The site on this bacterial BON domain-containing protein poses a mixed chemical problem: leucines and tryptophans lie among arginines, aspartates, a histidine and stretches of loop backbone. A binder has to cover the greasy parts without burying polar groups that have no partner.

The target sequence is: MTTYPCCYEVRLDGRLDERWAGWFDGMTVTTDGDGTTTLRGPLVDQAALHGLLRRVHDLGLALVSVTRLDPGH

The starting antibody Fv is: VH: EVQLVESGGGLVQPGGSLKLSCAASGFTIKSYAINWVRQAPGKGLEWVARINIDTLFEDTYYADSVKDRFTISRDDSKNTAYLQMNNLKTEDTAVYYCARENSDYPLGLDYWGQGTLVTVSS VL: QTVVTQEPSLTVSPGGTVTLTCGSSTGAGGNGQAANWVQQKPGQAPRGLIGSTDIRLSGTPARFSGSLLGGKAALTLSGVQPEDEAEYYCLLSVPPTFVFGGGTKLTVL

Computed backbone of the complex, before any changes:
Amino acid sequence: MTTYPCCYEVRLDGRLDERWAGWFDGMTVTTDGDGTTTLRGPLVDQAALHGLLRRVHDLGLALVSVTRLDPGH
Amino acid sequence: EVQLVESGGGLVQPGGSLKLSCAASGFTIKSYAINWVRQAPGKGLEWVARINIDTLFEDTYYADSVKDRFTISRDDSKNTAYLQMNNLKTEDTAVYYCARENSDYPLGLDYWGQGTLVTVSS
Amino acid sequence: QTVVTQEPSLTVSPGGTVTLTCGSSTGAGGNGQAANWVQQKPGQAPRGLIGSTDIRLSGTPARFSGSLLGGKAALTLSGVQPEDEAEYYCLLSVPPTFVFGGGTKLTVL
């Protein structure tokens, strides 16, 4: 097993449904009840994170937060 | 009430320049992506340019037909977007509309201005 | 280079149902491509009807619905009214940009 972070959680302002999952390759897309969307899943390095953030930006939706998740916390 | 009002259109000779304005009211322009769309007389709609929301990136995008001649910009303090058009050609003759992207769903153009006419002729 | 194709014209009787389609060389819907539908009545500015393939935008009557049909985006009008006579443009998002179709002229007879 590599030492890469297991998961990231990226929250954005706007509603996306499962049709957008292919746009975010490998991330789980969940629409929250407050009009935001949560992207959750593994990102192997910083370049993958920046690529995900670019894809969010390309949709014109505002970024709310980026959180690195650690299963032990 | 959300409104977009275009201005700055007029008659110009080929090779000339114009700067269009899109004044926004009822919303904060920096929080929305803004697009310019044009319609030549008797023709359909053509997407021209996009300026993304003002976050970590300030990205602008252009149709191939206007690339390197047109520049989209935004002045958040004036709540206004702009389209600088240089080296104008007769085929740029059109009504120019600005349109706002919806913030609740990606990539929807929900509000449109009434347009401003640009005529490029000798 | 994405090309967006729409029927040039369609005719429907008042009260009837009509479906406009929007196809592209790269497929419509899913995978970062979403369809928008824009209405333009003669002599008027365009008006957004549908965003994100199937979301009615503010003020869009319930008789308008958006969907995906076999790799094409579709706009269905049920119970068509005379005031629906207009040109309807499909606008595909190809993030970070957009591509318009040629428009469908809908005649209500």

Binder residues are marked HC (heavy chain) or LC (light chain) and numbered sequentially along each chain, while residues without a chain label belong to the target. Every structure and binding effect described here comes from computation, and none has been measured at the bench. A script chooses the changes, and each mutant is built on and compared with the best design so far, the incumbent.

The first mutant, HC Asn52Thr + HC Asp59Ser, is predicted to be neutral, so the starting design stays. In CDR-H2, HC Thr52 still hydrogen-bonds to the side chain of target His57 but loses the bond to its backbone, and HC Thr55 also loses its bond to that histidine. HC Ser59 gives up a salt bridge to Arg54 while removing a negative charge near Asp58, effects that may offset each other.

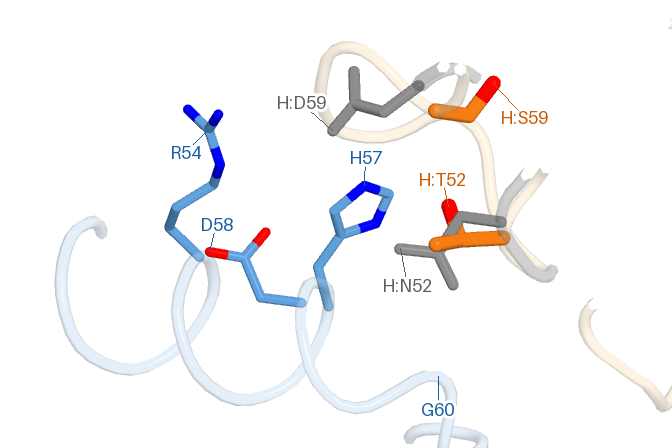
HC Asn52Thr + HC Asp59Ser near target Arg54, His57 and Asp58, with old side chains in gray, new ones in orange and target residues in blue. The close-ups each come from a single predicted structure, whose polar contacts are dashed; the discussion ignores those that don't recur across predictions.

HC Asn52Ser + HC Phe57Ile scores far below the incumbent. HC Asn52 normally hydrogen-bonds to target His57, while the HC Phe57 ring lies against Arg54 and His57. Smaller side chains may cover this helix poorly, but the mutant cannot be placed reliably, so its contacts are unknown.

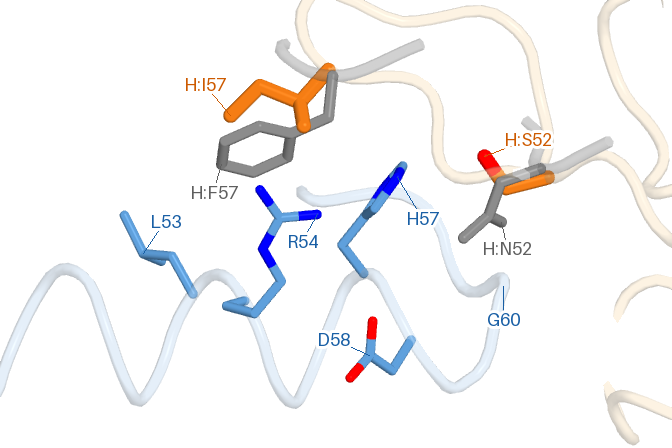
HC Asn52Ser + HC Phe57Ile, overlaid on the incumbent's pose, beside target Arg54, His57 and Asp58.

HC Pro106Gln + LC Pro96Arg is predicted to be strongly deleterious. The CDR-H3 proline sits against target Leu16, Trp20 and Leu59, and the CDR-L3 proline against Asp58. Both compact rings give way to flexible polar side chains, and no dependable complex emerges to show which change matters.

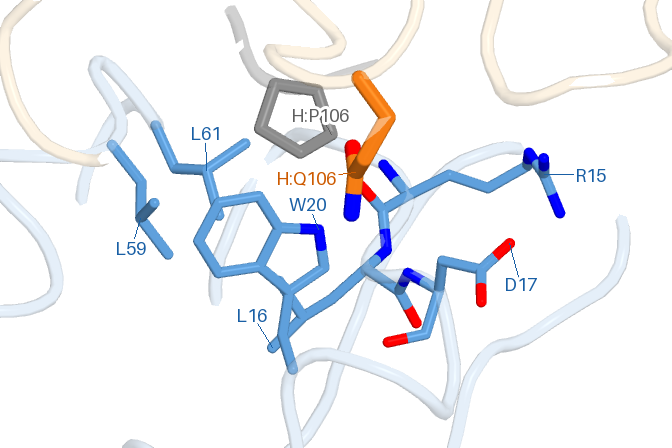
HC Pro106Gln among target Arg15, Leu16, Trp20 and Leu59.

LC Gly30Tyr + LC Ser52Gln is expected to enhance affinity and becomes the incumbent. In CDR-L2, the serine only grazes target Arg19 and Trp20, whereas the glutamine hydrogen-bonds to Trp20 and, through its own backbone, to Arg19. Elsewhere, HC Asp104 gains a salt bridge to Arg15 and HC Pro106 loses touch with Trp20. LC Tyr30 makes no lasting contact, so the longer reach of glutamine is a plausible explanation, though neither change is tested alone.

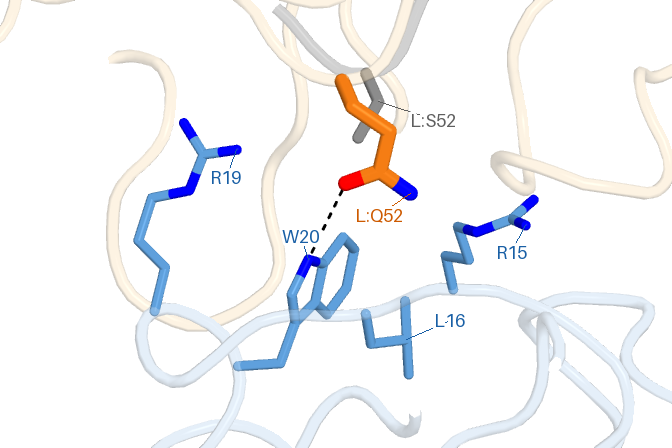
LC Ser52Gln with target Arg15, Leu16, Arg19 and Trp20.

With HC Arg50Lys + HC Asn52Gln + LC Asp54Gln, the Fv is predicted to bind much more weakly. The original residues bond to the target's Asp58 backbone, His57 and Arg19, respectively. The HC changes look conservative, but hydrogen bonds are sensitive to reach, and the LC change removes the charge behind a salt bridge. Without a trustworthy pose, all three remain suspects.

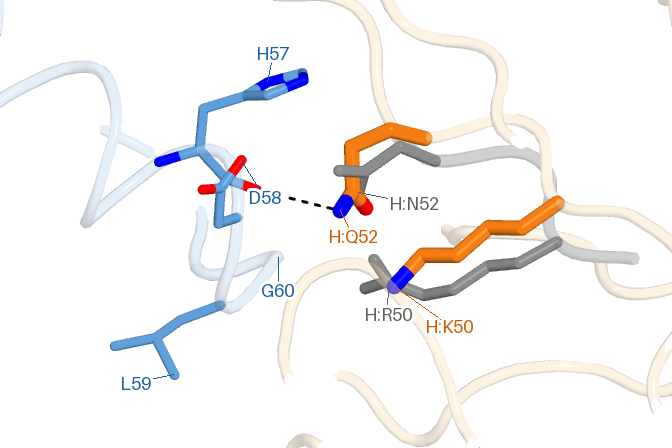
HC Arg50Lys + HC Asn52Gln near target His57, Asp58, Leu59 and Gly60.

HC Glu58Ser + LC Pro95Lys is predicted to be very harmful. HC Glu58 has no stable target contact, while LC Pro95 rests on Trp23 and Leu59. A charged lysine probably suits that hydrophobic patch badly, although the modelled complex is too uncertain to confirm it.

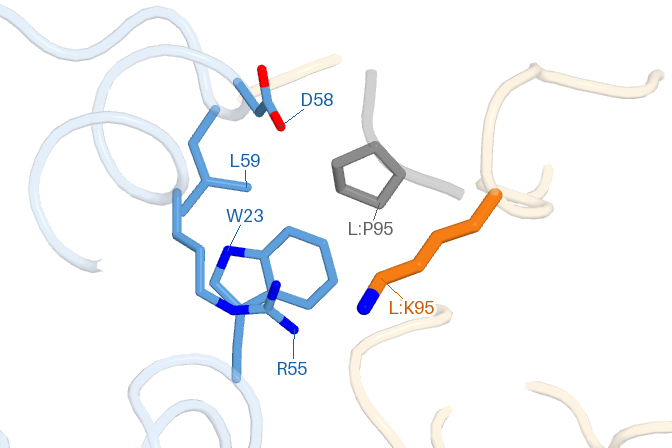
LC Pro95Lys, overlaid on the incumbent's pose, near target Trp23, Asp58 and Leu59.

HC Thr55Leu + HC Leu107Val + LC Thr53Arg is expected to reduce affinity sharply. The threonines only brush the target, but HC Leu107 meets Leu59 directly. Valine may fall short of that leucine, and the new arginine could repel target Arg19. Both ideas are inferences, since no convincing binding mode is found.

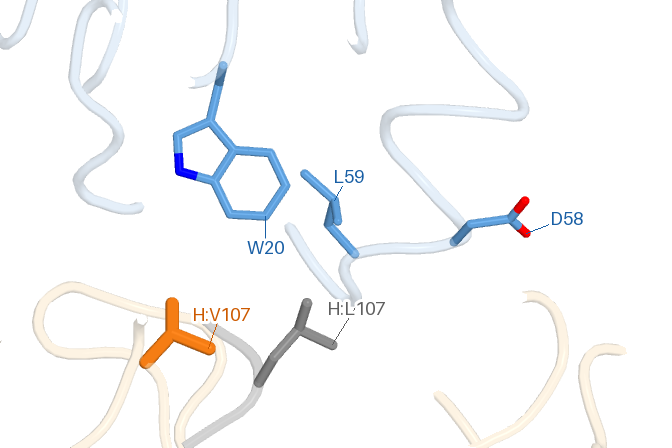
HC Leu107Val, overlaid on the incumbent's pose, with target Trp20, Asp58 and Leu59.

The mutant HC Ile53Val + HC Asp59Tyr + LC Pro95Tyr scores far below the incumbent. It trims the isoleucine lying across target Gly60, Leu61 and Ala62, adds a ring near His57, and puts another where proline fits against Trp23 and Leu59. Lost packing or crowding could be responsible, but the new arrangement is unresolved.

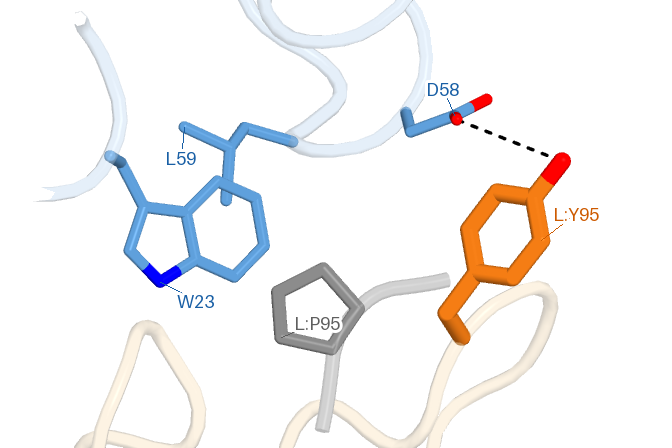
LC Pro95Tyr beside target Trp23, Asp58 and Leu59.

HC Tyr105Lys + HC Pro106Gln is predicted to be harmless but brings no gain, and it is not kept. HC Lys105 lies against target Arg15 and makes a main-chain hydrogen bond with it, at the price of adjacent positive charges. HC Gln106 bonds to the backbone of Arg15 and Asp17 and touches Leu16 and Trp20, while HC Leu107 loses Leu59. Gains and losses seem to balance. Because glutamine is tolerated here, LC Pro96Arg becomes the likelier culprit in the earlier double proline mutant, although the backgrounds differ.

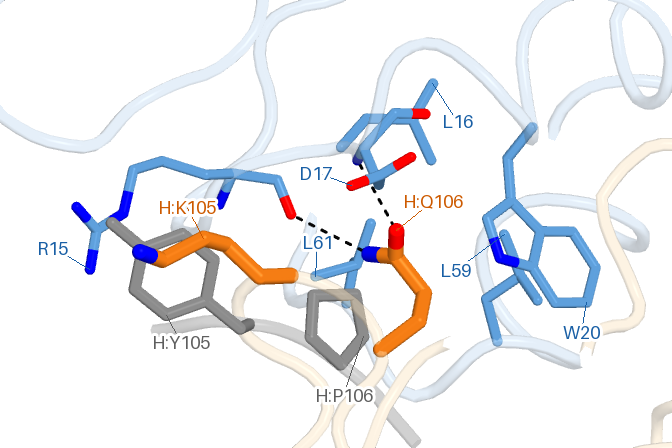
HC Tyr105Lys + HC Pro106Gln with target Arg15, Leu16, Asp17 and Trp20.

HC Lys30Ser + HC Ile53Phe is predicted to be beneficial, and both changes carry forward. Phenylalanine covers the same target Gly60, Leu61 and Ala62 as isoleucine, and HC position 30 has no steady contact either way. Nearby, HC Asp54 now touches His57 and HC Tyr61 hydrogen-bonds to it, while the Arg15 salt bridge and the bond from LC Gln52 to Arg19 disappear. CDR-H2 may settle better around the histidine, but the contacts give no clear cause.

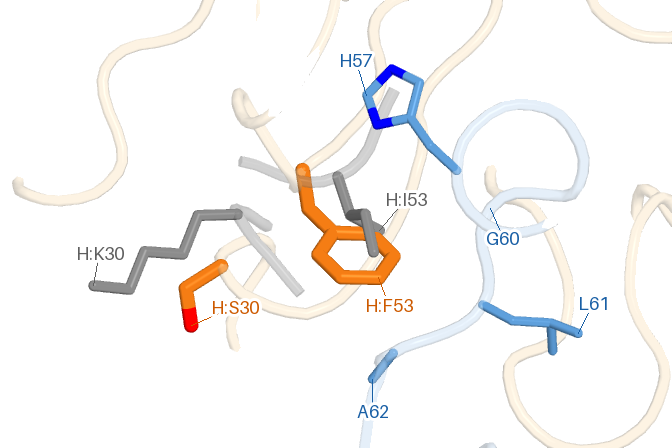
HC Lys30Ser + HC Ile53Phe with target His57, Gly60, Leu61 and Ala62.

HC Asn52His + LC Asn31Leu is expected to reduce affinity. HC His52 keeps the hydrogen bond to the backbone of target His57 but loses the one to its side chain. In CDR-L1, LC Asn31 bonds to the backbones of Arg19 and Gly22, which leucine merely skims. Losing polar contacts in both chains probably accounts for the drop.

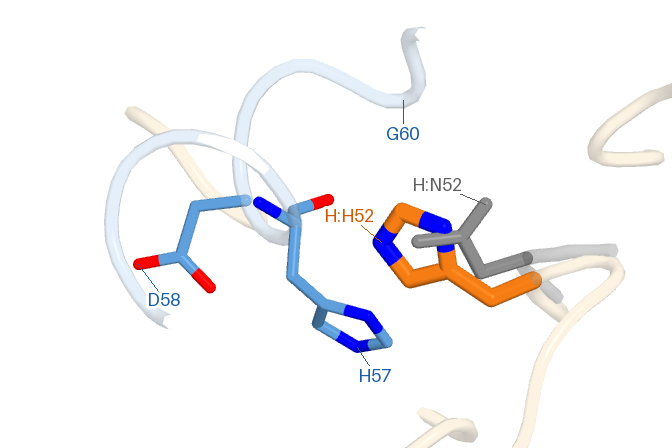
HC Asn52His next to target His57, Asp58 and Gly60.

HC Phe53Ile + HC Thr55Lys + HC Asp104Tyr scores above the incumbent and replaces it. The restored isoleucine covers the same loop, and HC Lys55 has no persistent target contact. HC Tyr104 preserves the main-chain hydrogen bond to target Arg15 and adds packing against Arg15 and Gly35, while LC Gln52 regains its bond to Arg19. Aromatic rings pair well with arginine, which makes the tyrosine an attractive explanation, but its effect is not isolated.

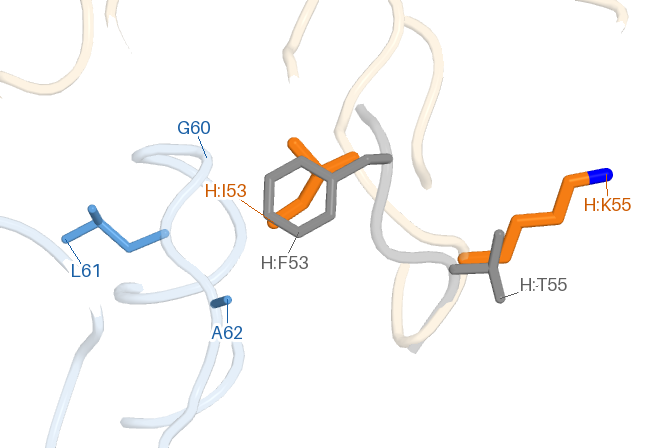
HC Phe53Ile + HC Thr55Lys near target Gly60, Leu61 and Ala62.

For HC Glu58Asp + HC Leu107Gly, the prediction is much weaker binding. HC Asp58 gains a hydrogen bond from its backbone to target His57, but glycine leaves Leu59 without its leucine partner, and LC Gln52 loses its bonds to Arg15 and Arg19. New hydrogen bonds from HC Arg50 and HC Tyr61 apparently cannot compensate. Glycine may also loosen CDR-H3, which could explain why the same Leu59 contact is lost more cheaply in HC Tyr105Lys + HC Pro106Gln.

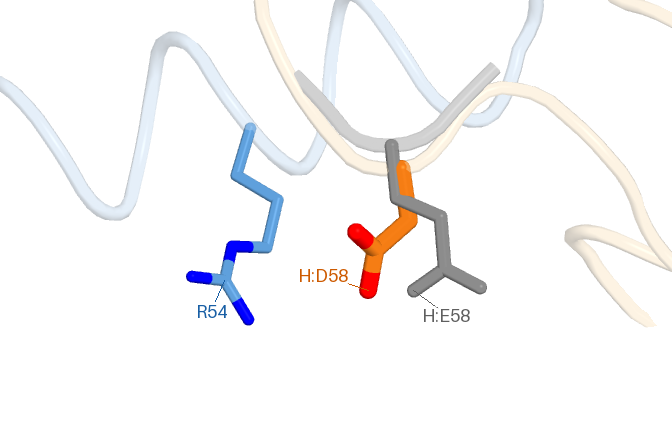
HC Glu58Asp with target Arg54.

HC Glu58His + LC Pro96His is predicted to be highly deleterious. Neither histidine holds a target contact, so the proline's packing against target Asp58 is gone. HC Asn52 also loses its hold on the His57 side chain, and HC Ile53 slips off Leu61. This suggests a disturbance that spreads beyond the changed positions.

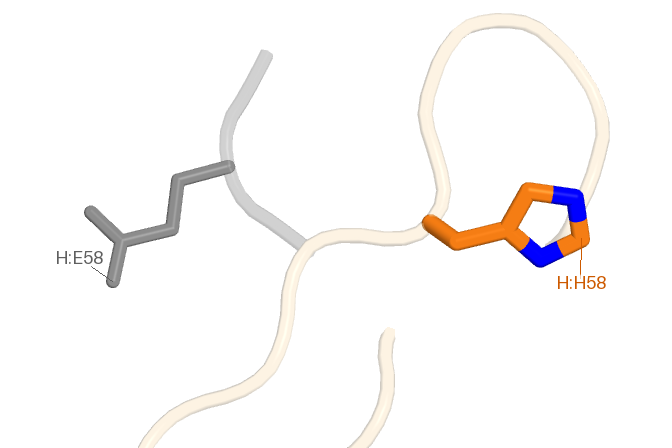
HC Glu58His, with the old binder overlaid on the new pose and no target residue close enough to draw.

HC Asn52Asp + HC Phe57Asn is expected to reduce affinity greatly. In the incumbent, HC Phe57 spans target Leu53, Arg54 and His57, a surface that a small amide is unlikely to cover. Aspartate at HC position 52 also replaces a hydrogen-bond donor with a negative charge near target Asp58. No reliable structure is available to check either explanation.

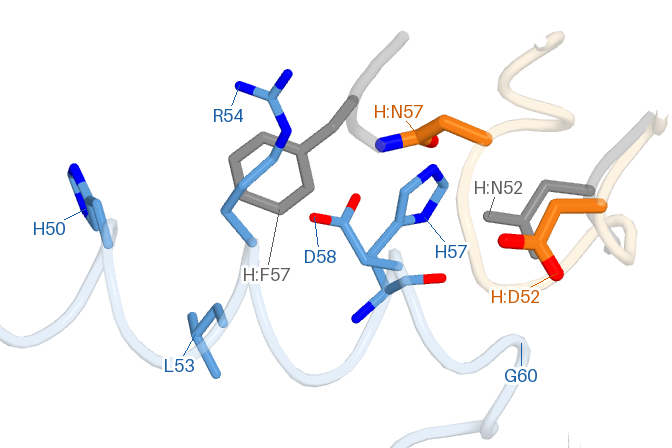
HC Asn52Asp + HC Phe57Asn, overlaid on the incumbent's pose, by target Leu53, Arg54, His57 and Asp58.

HC Asp54Arg + HC Leu107Lys scores far below the incumbent. HC Asp54 hydrogen-bonds to target His57 at this stage, and HC Leu107 contacts Leu59. The mutant's placement is uncertain, but reversing one charge and pressing another against a leucine could both be costly.

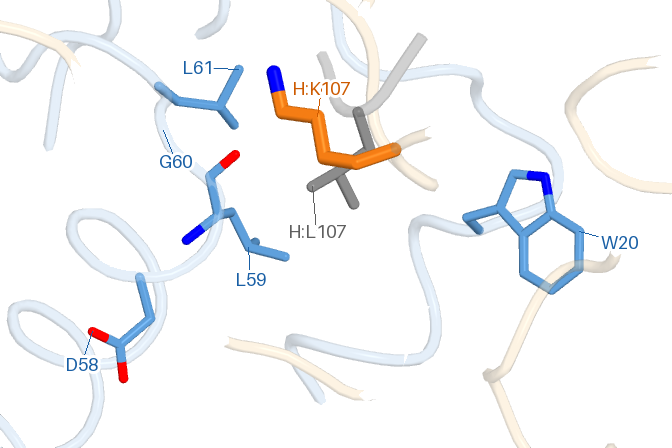
HC Leu107Lys among target Trp20, Asp58, Leu59 and Leu61.

HC Arg50Ser + HC Phe57Tyr is predicted to be severely harmful. Serine is probably too short to reproduce the arginine's bond to the backbone of target Asp58, and tyrosine adds a hydroxyl to the ring lying along Leu53, Arg54 and His57. With no credible pose and no single change to compare, the tyrosine cannot be judged separately.

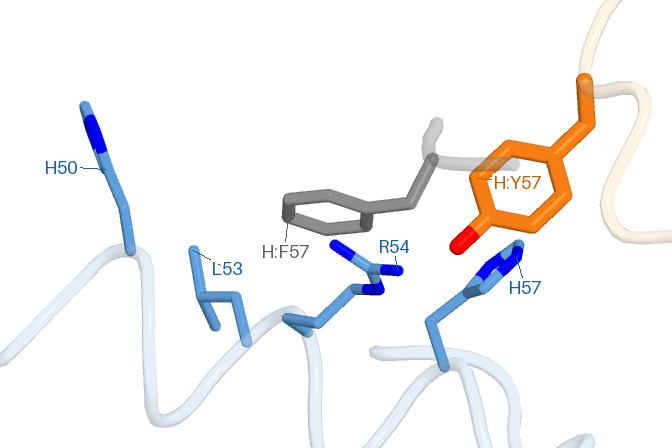
HC Phe57Tyr, overlaid on the incumbent's pose, near target His50, Leu53, Arg54 and His57.

The best design overall carries HC Lys30Ser + HC Thr55Lys + HC Asp104Tyr + LC Gly30Tyr + LC Ser52Gln. It is predicted to bind much more tightly than the starting Fv, and its interface is modelled with confidence.

Its sequence is: VH: EVQLVESGGGLVQPGGSLKLSCAASGFTISSYAINWVRQAPGKGLEWVARINIDKLFEDTYYADSVKDRFTISRDDSKNTAYLQMNNLKTEDTAVYYCARENSYYPLGLDYWGQGTLVTVSS VL: QTVVTQEPSLTVSPGGTVTLTCGSSTGAGYNGQAANWVQQKPGQAPRGLIGQTDIRLSGTPARFSGSLLGGKAALTLSGVQPEDEAEYYCLLSVPPTFVFGGGTKLTVL

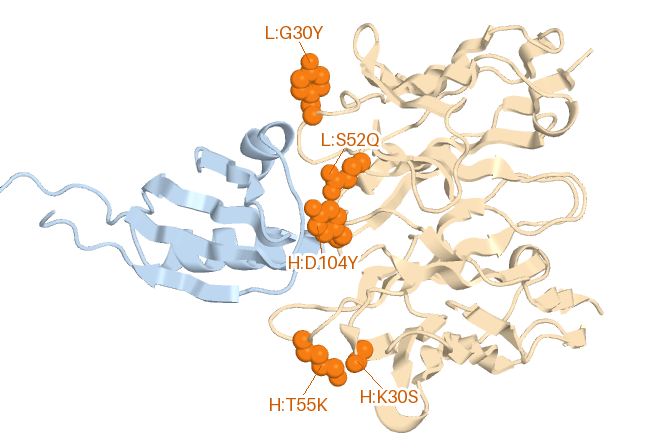
The whole final complex, with the target in pale blue, the binder in pale orange and side chains that differ from the start as orange spheres.

Around target His57 and Asp58, the predictions favor keeping the CDR-H2 arrangement: HC Arg50 reaching the Asp58 backbone, HC Asn52 and HC Asp54 bonding to His57, and HC Phe57 covering the helix. Threonine is tolerated at HC position 52 in one pairing. HC position 53 suits a sizeable hydrophobic residue, isoleucine or phenylalanine, over Gly60 to Ala62. For the patch formed by target Trp23, Asp58 and Leu59, the favored partners are the nonpolar HC Leu107, LC Pro95 and LC Pro96.

The side around target Arg15, Arg19 and Trp20 appears more adaptable. There the predictions favor tyrosine at HC position 104, glutamine at LC position 52 and an acid at LC position 54, while HC positions 105 and 106 accept at least one polar pair that bonds to the target backbone. They argue against shortening or charging HC Leu107, replacing the CDR-L3 prolines with bulky or charged residues, and disturbing HC Arg50 or HC Phe57. Since every mutant combines changes, these preferences are firmer for each patch than for any one residue.